# Reshaping an antibody interface against a Nitrosopumilaceae lyase

The starting design was an antibody Fv set against a lyase from Nitrosopumilaceae, possibly a single domain of it. All structures and binding effects described here were computed, not measured.

Target: MNGFLFLISLLVLSTGIAYAQPLDQIHSQITSNDDISAVIQLDWNYDELVKKYEIGCVSCIPNTSYFSTETSFNLKNVTAFPNSSYAMLYIIAYDSNDEIIDAKQILVDIKS

Starting design: VH: EVKLQESGPSLVKPSQTLSLTCSVTGDSVTSDLWSWIRQFPGNRLEYMGFVIDGEDAHYNPSLKSRISITRDTSKNQYYLDLNSVTTEDTAVYYCANQQLEYWGQGTTVTVSS VL: DIELTQSPATLSVTPGNSVSISCRASQSIANARGDRLLFWYQQKSHESPRLLIKYVTLRESGIPSRFSGSGSGTDFTLSINSVETEDLAVYFCQQLNGFLATFGGGTKLEIK

Predicted structure:
């Protein structure tokens, strides 16, 4: 068996890839609603830098927040702003030092 | 890059309606919620309200009977109408998105006889 | 009613020194009204406000690391380490209470 010397040229492609933030892509879906409130399923992408998330509702009274280590959350008792069909939620991402590294507000039409 | 630009009169007489326009560039007016804020002499800031999907708007209760905020998607603009103005409505008026991340330059409106 | 009280009203500092600006909410942020929904703005003379800090501690993109936020409940702080002459401005805290943005009265930072 003849030994052939392989010359493998490693081609390094320099791409202009923007670095994604932990919460750049959040998906929301209403899983149930009634005349008063909704249940909203939230999903987002995994990010290895995130230790935990805080999920809450800007439009709700009282405002209650929850912690989770998962990339999805089923948020219950979501209410809209007064005289509106829209609710506003928030998600905050914390790193291993409990420092906030990203945060987003999400507007959801809960009467659709 | 999102840019906001206020336009309208700089002088309005008492009892008239103040009408301002905000032109939005770099984003669609349908892609965010849009608000008006004013700053009185002496620096105090007051959030006036915001417009949602066309016909839904939410107002500071202190202004509720005098204020209207609307939008026009074909012009990529939104508007402030403030009725029955007094000298106490003299302020710098800013447009901004609801989360107050992007602000216009502000336009000074003086209410004077 | 939620009121935001900033102190001091005016602060004079020599460049290179550090300062802290206090923002105190009257009550309801501490009762799960989303105490994380507190923001800081810088306003230089003849300019519109500029967002510095989101969600108590998250610096906006392009904000120098000498600016930091901290706090919880009803007591919040903006810290400026090693103040520079360009930091001459009025600083405002702001919180979301439902759909209303409520602002503090402002703190004027003067440079000696």
């Amino acid at each position: 068996m003849n030994g052939f010397l392989f010359l493998i040229s490693l081609l390094v492609l320099s791409t202009g890839i923007a670095y994604a933030q932990p919460l750049d892509q959040i998906h929301s879906q209403i899983t149930s609603n009634d005349d008063i409130s909704a249940v909203i399923q939230l999903d987002w992408n995994y990010d290895e830098l995130v230790k935990k998330y805080e999920i809450g509702c800007v439009s709700c009274i009282p405002n209650t927040s929850y912690f989770s280590t998962e990339t999805s959350f089923n948020l219950k008792n979501v209410t809209a702003f007064p005289n509106s069909s829209y609710a506003m939620l928030y998600i905050i991402a914390y790193d291993s030092n409990d420092e906030i590294i990203d945060a987003k507000q999400i507007l959801v039409d809960i009467k659709s | 890059e999102v840019k906001l630009q206020e336009s309208g009169p700089s002088l309005v007489k008492p009892s008239q309606t103040l009408s301002l326009t905000c032109s939005v560039t770099g984003d669609s007016v349908t892609s965010d919620l849009w608000s008006w804020i004013r700053q009185f002499p002496g620096n105090r800031l007051e959030y006036m309200g915001f417009v949602i999907d066309g016909e839904d708007a939410h107002y500071n209760p202190s202004l509720k009977s005098r204020i209207s905020i609307t939008r026009d998607t074909s012009k990529n603009q939104y508007y402030l109408d403030l009725n029955s103005v007094t000298t106490e409505d003299t302020a710098v008026y800013y447009c901004a998105n609801q989360q107050l991340e992007y602000w216009g330059q502000g336009t000074t409106v003086t209410v004077s006889s | 009613d939620i009121e935001l009280t900033q102190s001091p009203a005016t602060l004079s500092v020599t460049p290179g020194n550090s300062v802290s600006i206090s923002c105190r909410a009257s009550q309801s942020i501490a009762n799960a009204r989303g105490d994380r929904l507190l923001f800081w703005y810088q306003q230089k003379s003849h300019e519109s406000p500029r967002l510095l800090i989101k969600y108590v501690t998250l610096r906006e993109s392009g904000i120098p690391s000498r600016f930091s936020g901290s706090g919880s409940g009803t007591d919040f702080t903006l810290s400026i380490n090693s103040v520079e002459t360009e930091d001459l401005a009025v600083y405002f805290c702001q919180q979301l209470n439902g759909f209303l943005a409520t602002f503090g009265g402002g703190t004027k930072l003067e440079i000696k």

HC and LC denote the binder's heavy (VH) and light (VL) variable domains, each numbered sequentially rather than by an antibody scheme.

At the start, HC I52 and H58 lay against target Y86 and S84, while HC L33 and Q99 rested on target L107 and Q105. LC R36 formed a salt bridge with target E54, LC Y55 and L58 covered the target stretch from I100 to A103, and LC F99 met target F81. Each step changed the running best and was compared with it.

## CDR-H2 and CDR-L1

The first step changed I to V at HC position 52 and R to W at LC position 36, rendering the binder about equally potent in the prediction. HC V52 still leaned on target Y86. LC W36 gave up arginine's salt bridge to target E54 and hydrogen bond to Y94, but kept target I92 and added A103. Nonpolar contact may have offset the polar losses, though the changes were not tested separately. Neither was kept.

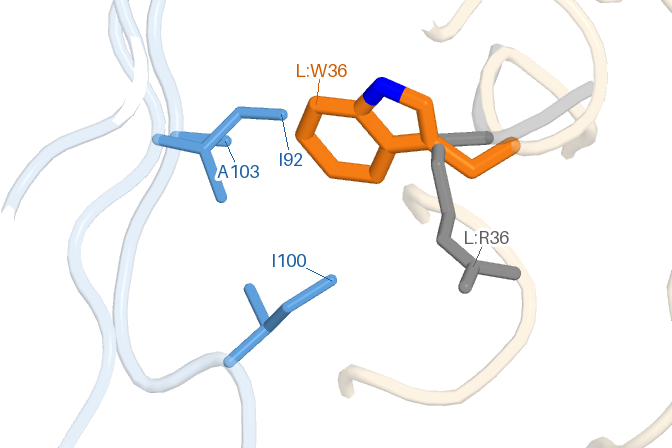
LC R36W near target I92, I100 and A103, with the old binder laid onto the new pose (old side chain gray, new orange, target residues blue). Dashes in these pictures mark polar contacts in a single prediction; the text follows the consensus of the predictions, so the two can differ.

For R to P at LC position 33, the predicted binding improved. The arginine had only grazed target N63, whereas proline settled against target Y90. The pose shifted, and LC L37 left target V58. Proline suits an aromatic face and restricts the backbone, and either property may have helped. The variant became the running best.

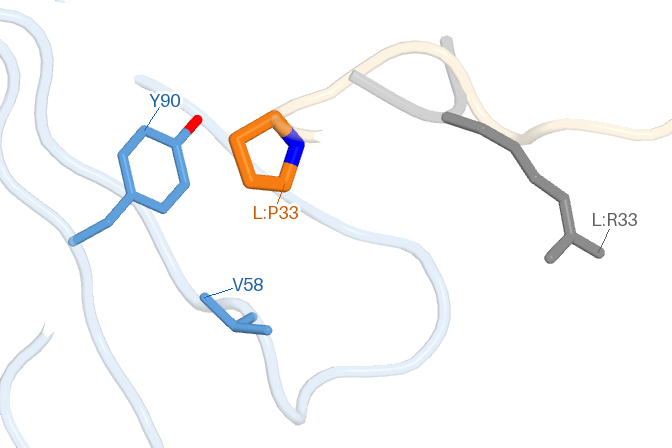
LC R33P with target V58 and Y90, the old binder laid onto the new pose.

## CDR-L2 and the stretch from target I100

With Y to T at LC position 55, the binder was expected to associate less readily. The tyrosine had lain across target I100, D102 and A103, a span that threonine is probably too short to cover. The variant could not be placed reliably, so its contacts were unknown. It was discarded.

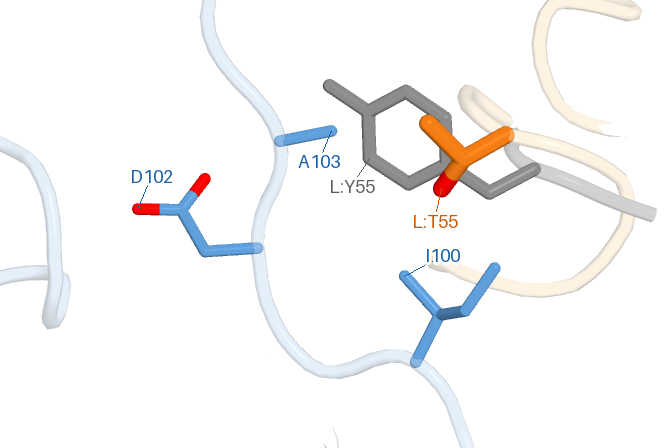
LC Y55T with target I100, D102 and A103.

A variant with Y to R at LC position 55 and L to V at LC position 58 was a far weaker predicted binder than the running best. It replaced the aromatic ring with a flexible, charged side chain and shortened the leucine that had touched target I101. Again no dependable pose emerged, and the loss could not be divided between the changes. Both were dropped.

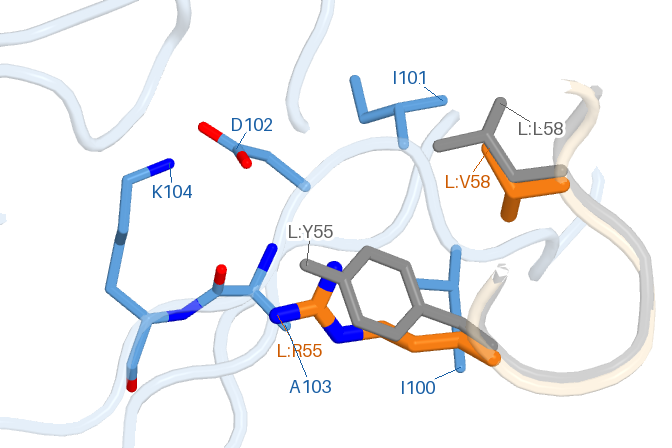
LC Y55R and L58V with target I100 through K104, the variant laid onto the earlier design's pose.

## The target loop at F81

After H to Q at HC position 58, the modelled interface was likely better. In the running best, the histidine had no lasting contact. Glutamine lay against target F81 and hydrogen-bonded to the backbone of P82, suggesting that its flexible amide reached the loop more easily. LC L37 also picked up target I100. The change was carried forward.

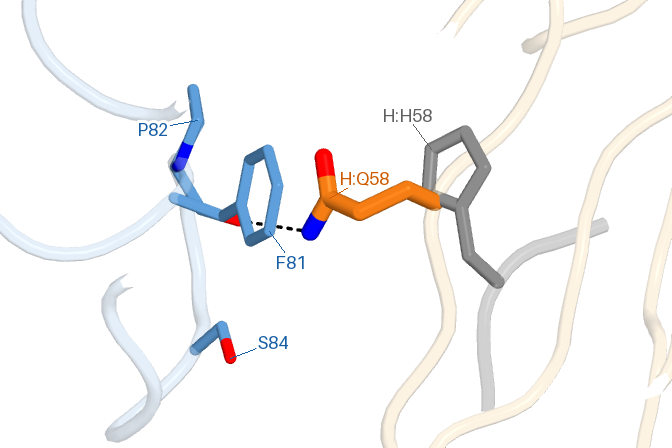
HC H58Q beside target F81, P82 and S84.

Following A to S at LC position 32 and F to A at LC position 99, the complex showed improved predicted binding. LC S32 brushed target N63, where the alanine had held no stable contact. LC A99 still touched target F81, and HC I52 now reached that ring too, although HC L33 lost target L107. Removing bulk may have let the target loop sit closer to the HC, but neither change could be credited alone. Both were kept.

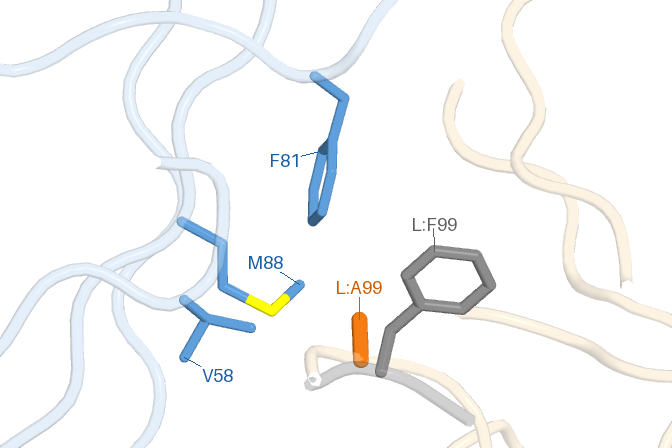
LC F99A with target V58, F81 and M88.

## CDR-H3 and CDR-L3

Changing Q to T at HC position 98 made the binder less potent in the model. The glutamine had hydrogen-bonded to target Q105, which the shorter threonine scarcely reached. HC L33 regained target L107, apparently without making up the difference. The glutamine stayed.

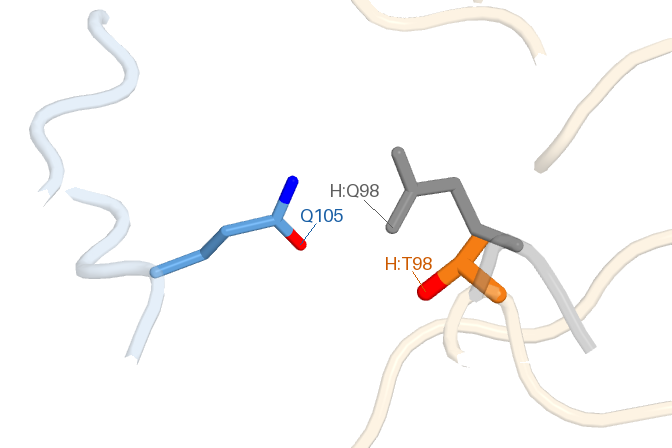
HC Q98T next to target Q105.

For N to D at LC position 97, predicted binding was essentially unchanged. Neither residue held a persistent target contact, so the new negative charge seemingly had no partner to attract or repel. The running best stood.

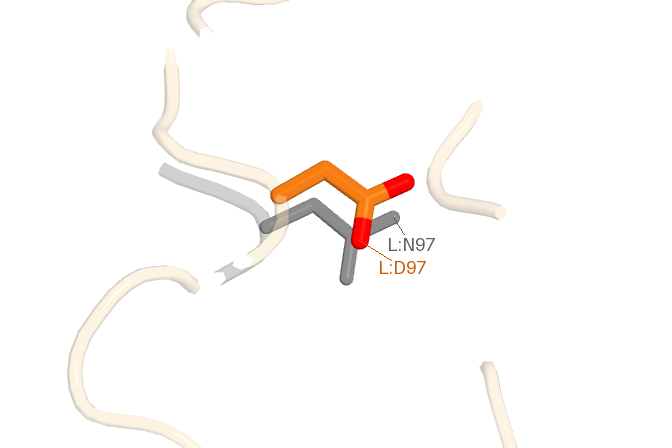
LC N97D, with no target residue close enough to be drawn.

## CDR-H2, CDR-L2 and CDR-L1 across the site

With I to T at HC position 52 and Y to L at LC position 55, the binder was expected to associate far less readily. HC I52 had bridged target F81, Y86 and L107, but threonine kept only Y86. LC Y55 had covered target I100, D102 and A103 and hydrogen-bonded to the A103 backbone, whereas leucine met I92 instead. The pose moved, and HC D53 and D56 lost their hydrogen bonds to target Y86 and S84. Either change could have been responsible, and neither was kept.

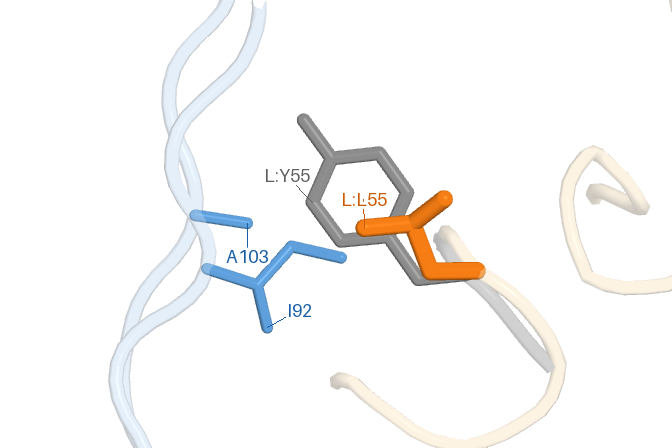
LC Y55L with target I92 and A103, the old binder laid onto the new pose.

The variant with Y to A at LC position 55 was a much weaker predicted binder. Alanine hardly reached target I100 and A103, and the backbone hydrogen bond was gone. LC K54 came close to the like-charged target K104, while HC D53 lost target Y86. This single change suggested that the tyrosine's broad ring and hydrogen bonding helped seat the whole Fv. It was rejected.

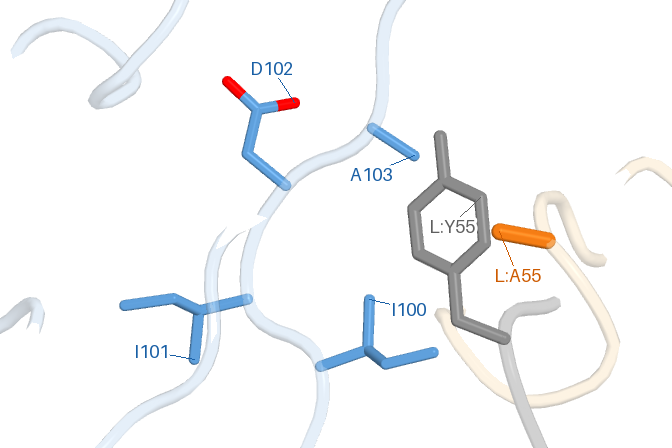
LC Y55A with target I100, I101, D102 and A103.

After P to T at LC position 33 and T to Y at LC position 57, the modelled interface was likely far worse. Proline had rested on target S65 and Y90, while its replacement only skimmed N63 and Y90. LC Y57 found no regular partner, where the threonine had grazed target E99, and LC L37 lost target I100 and A103. Losing the proline's fit was a plausible cause, though it was not isolated. Both changes were dropped.

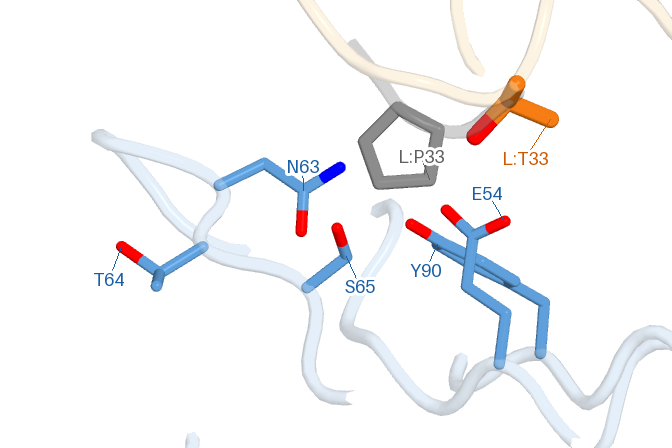
LC P33T with target E54, N63, T64, S65 and Y90.

Following I to P at HC position 52, the complex showed severely impaired predicted binding. Proline kept target Y86 but lost F81 and L107. The pose shifted, and HC D56 lost its hydrogen bonds to target S84 and the S85 backbone. Since valine had been tolerated here in an earlier paired change, proline's backbone constraint may have mattered more than its size. The isoleucine stayed.

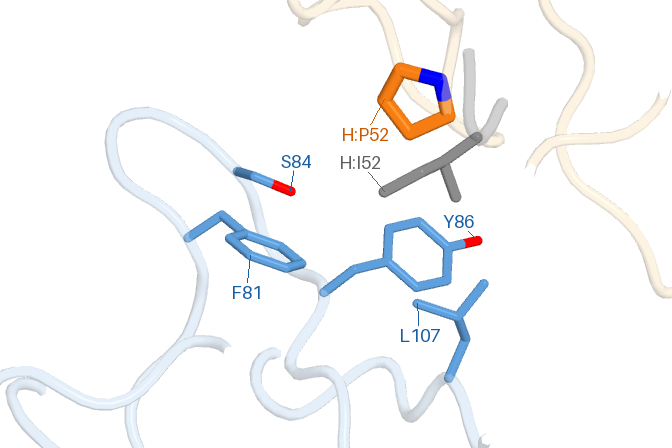
HC I52P among target F81, S84, Y86 and L107.

## CDR-L1, CDR-L3 and CDR-H1

Changing N to G at LC position 31 and A to L at LC position 101 rendered the binder more potent in the prediction. Neither position held a stable target contact before or after. Elsewhere, LC R36 gained target I92, LC L37 gained Y90 and HC L33 regained L107. Meanwhile HC I52 lost target F81, and HC D56 and Q98 lost hydrogen bonds to the target S85 backbone and Q105. The contacts did not clearly explain the gain, which may have come from loop shape. Both changes were carried forward.

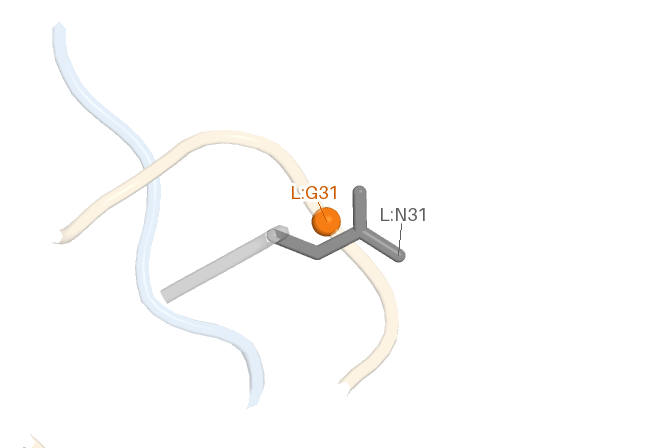
LC N31G, with the old binder laid onto the new pose and no target residue close enough to be drawn.

For D to G at HC position 32 and L to Q at LC position 96, predicted binding stayed about level. HC G32 lightly touched target L107, where the aspartate had no lasting contact, and LC Q96 rested on target V58 as the leucine had. HC L33 traded target L107 for M88, HC I52 regained F81 and HC Q99 left Q105. Gains and losses seemed to balance, and neither change was kept.

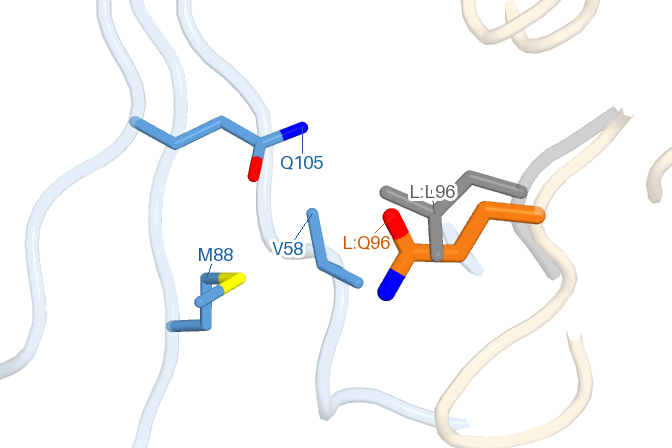
LC L96Q with target V58, M88 and Q105.

With L to F at LC position 37, the binder was expected to associate much less readily. Leucine had touched target Y90, and phenylalanine added V58 and Q105. LC R36 recovered its salt bridge to target E54, but LC Y55 lost target I92 and its hydrogen bond to Q105. The larger ring may have displaced that tyrosine, at a cost the added contacts did not repay. The leucine stayed.

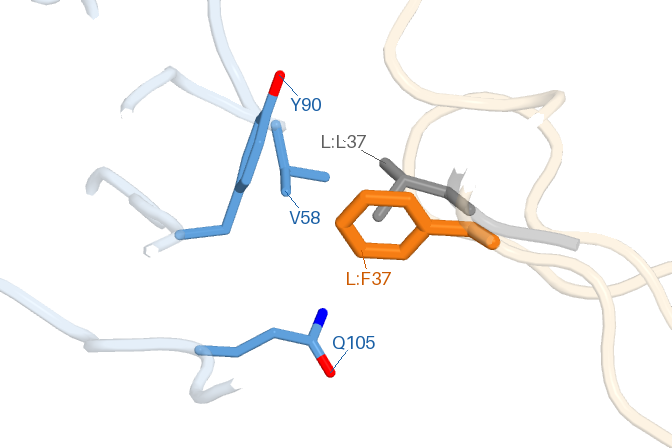
LC L37F with target V58, Y90 and Q105.

## The assembled complex

The overall best design carried HC Q58 with LC G31, S32, P33, A99 and L101. It was predicted to bind far better than the start, with a confidently modelled interface.

Final design: VH: EVKLQESGPSLVKPSQTLSLTCSVTGDSVTSDLWSWIRQFPGNRLEYMGFVIDGEDAQYNPSLKSRISITRDTSKNQYYLDLNSVTTEDTAVYYCANQQLEYWGQGTTVTVSS VL: DIELTQSPATLSVTPGNSVSISCRASQSIAGSPGDRLLFWYQQKSHESPRLLIKYVTLRESGIPSRFSGSGSGTDFTLSINSVETEDLAVYFCQQLNGALLTFGGGTKLEIK

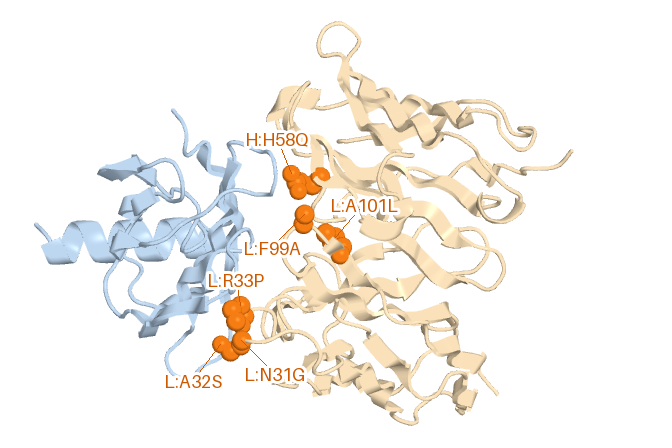
The whole final complex, with the target pale blue, the binder pale orange and side chains that differ from the start as orange spheres.

## What this target wants

The predictions favored tyrosine at LC position 55, against target I92, A103 and Q105, with LC L58 beside it on target I100 to D102. Every variant that replaced this tyrosine fared worse. Near target Y90, they favored proline at LC position 33 and leucine at LC position 37, although the proline's direct contact did not persist in the final model.

Around target F81 to Y86, they favored a branched nonpolar residue at HC position 52 and glutamine at HC position 58, with HC D53 and D56 supplying hydrogen bonds. Glutamine also beat threonine at HC position 98, near target Q105. Small LC A99, LC S32, LC G31 and LC L101 were supported only as parts of paired changes.

The predictions argued against shrinking LC Y55, putting proline at HC position 52 or enlarging LC L37 to phenylalanine. Extra contacts and the salt bridge to target E54 were no guarantee of better predicted binding.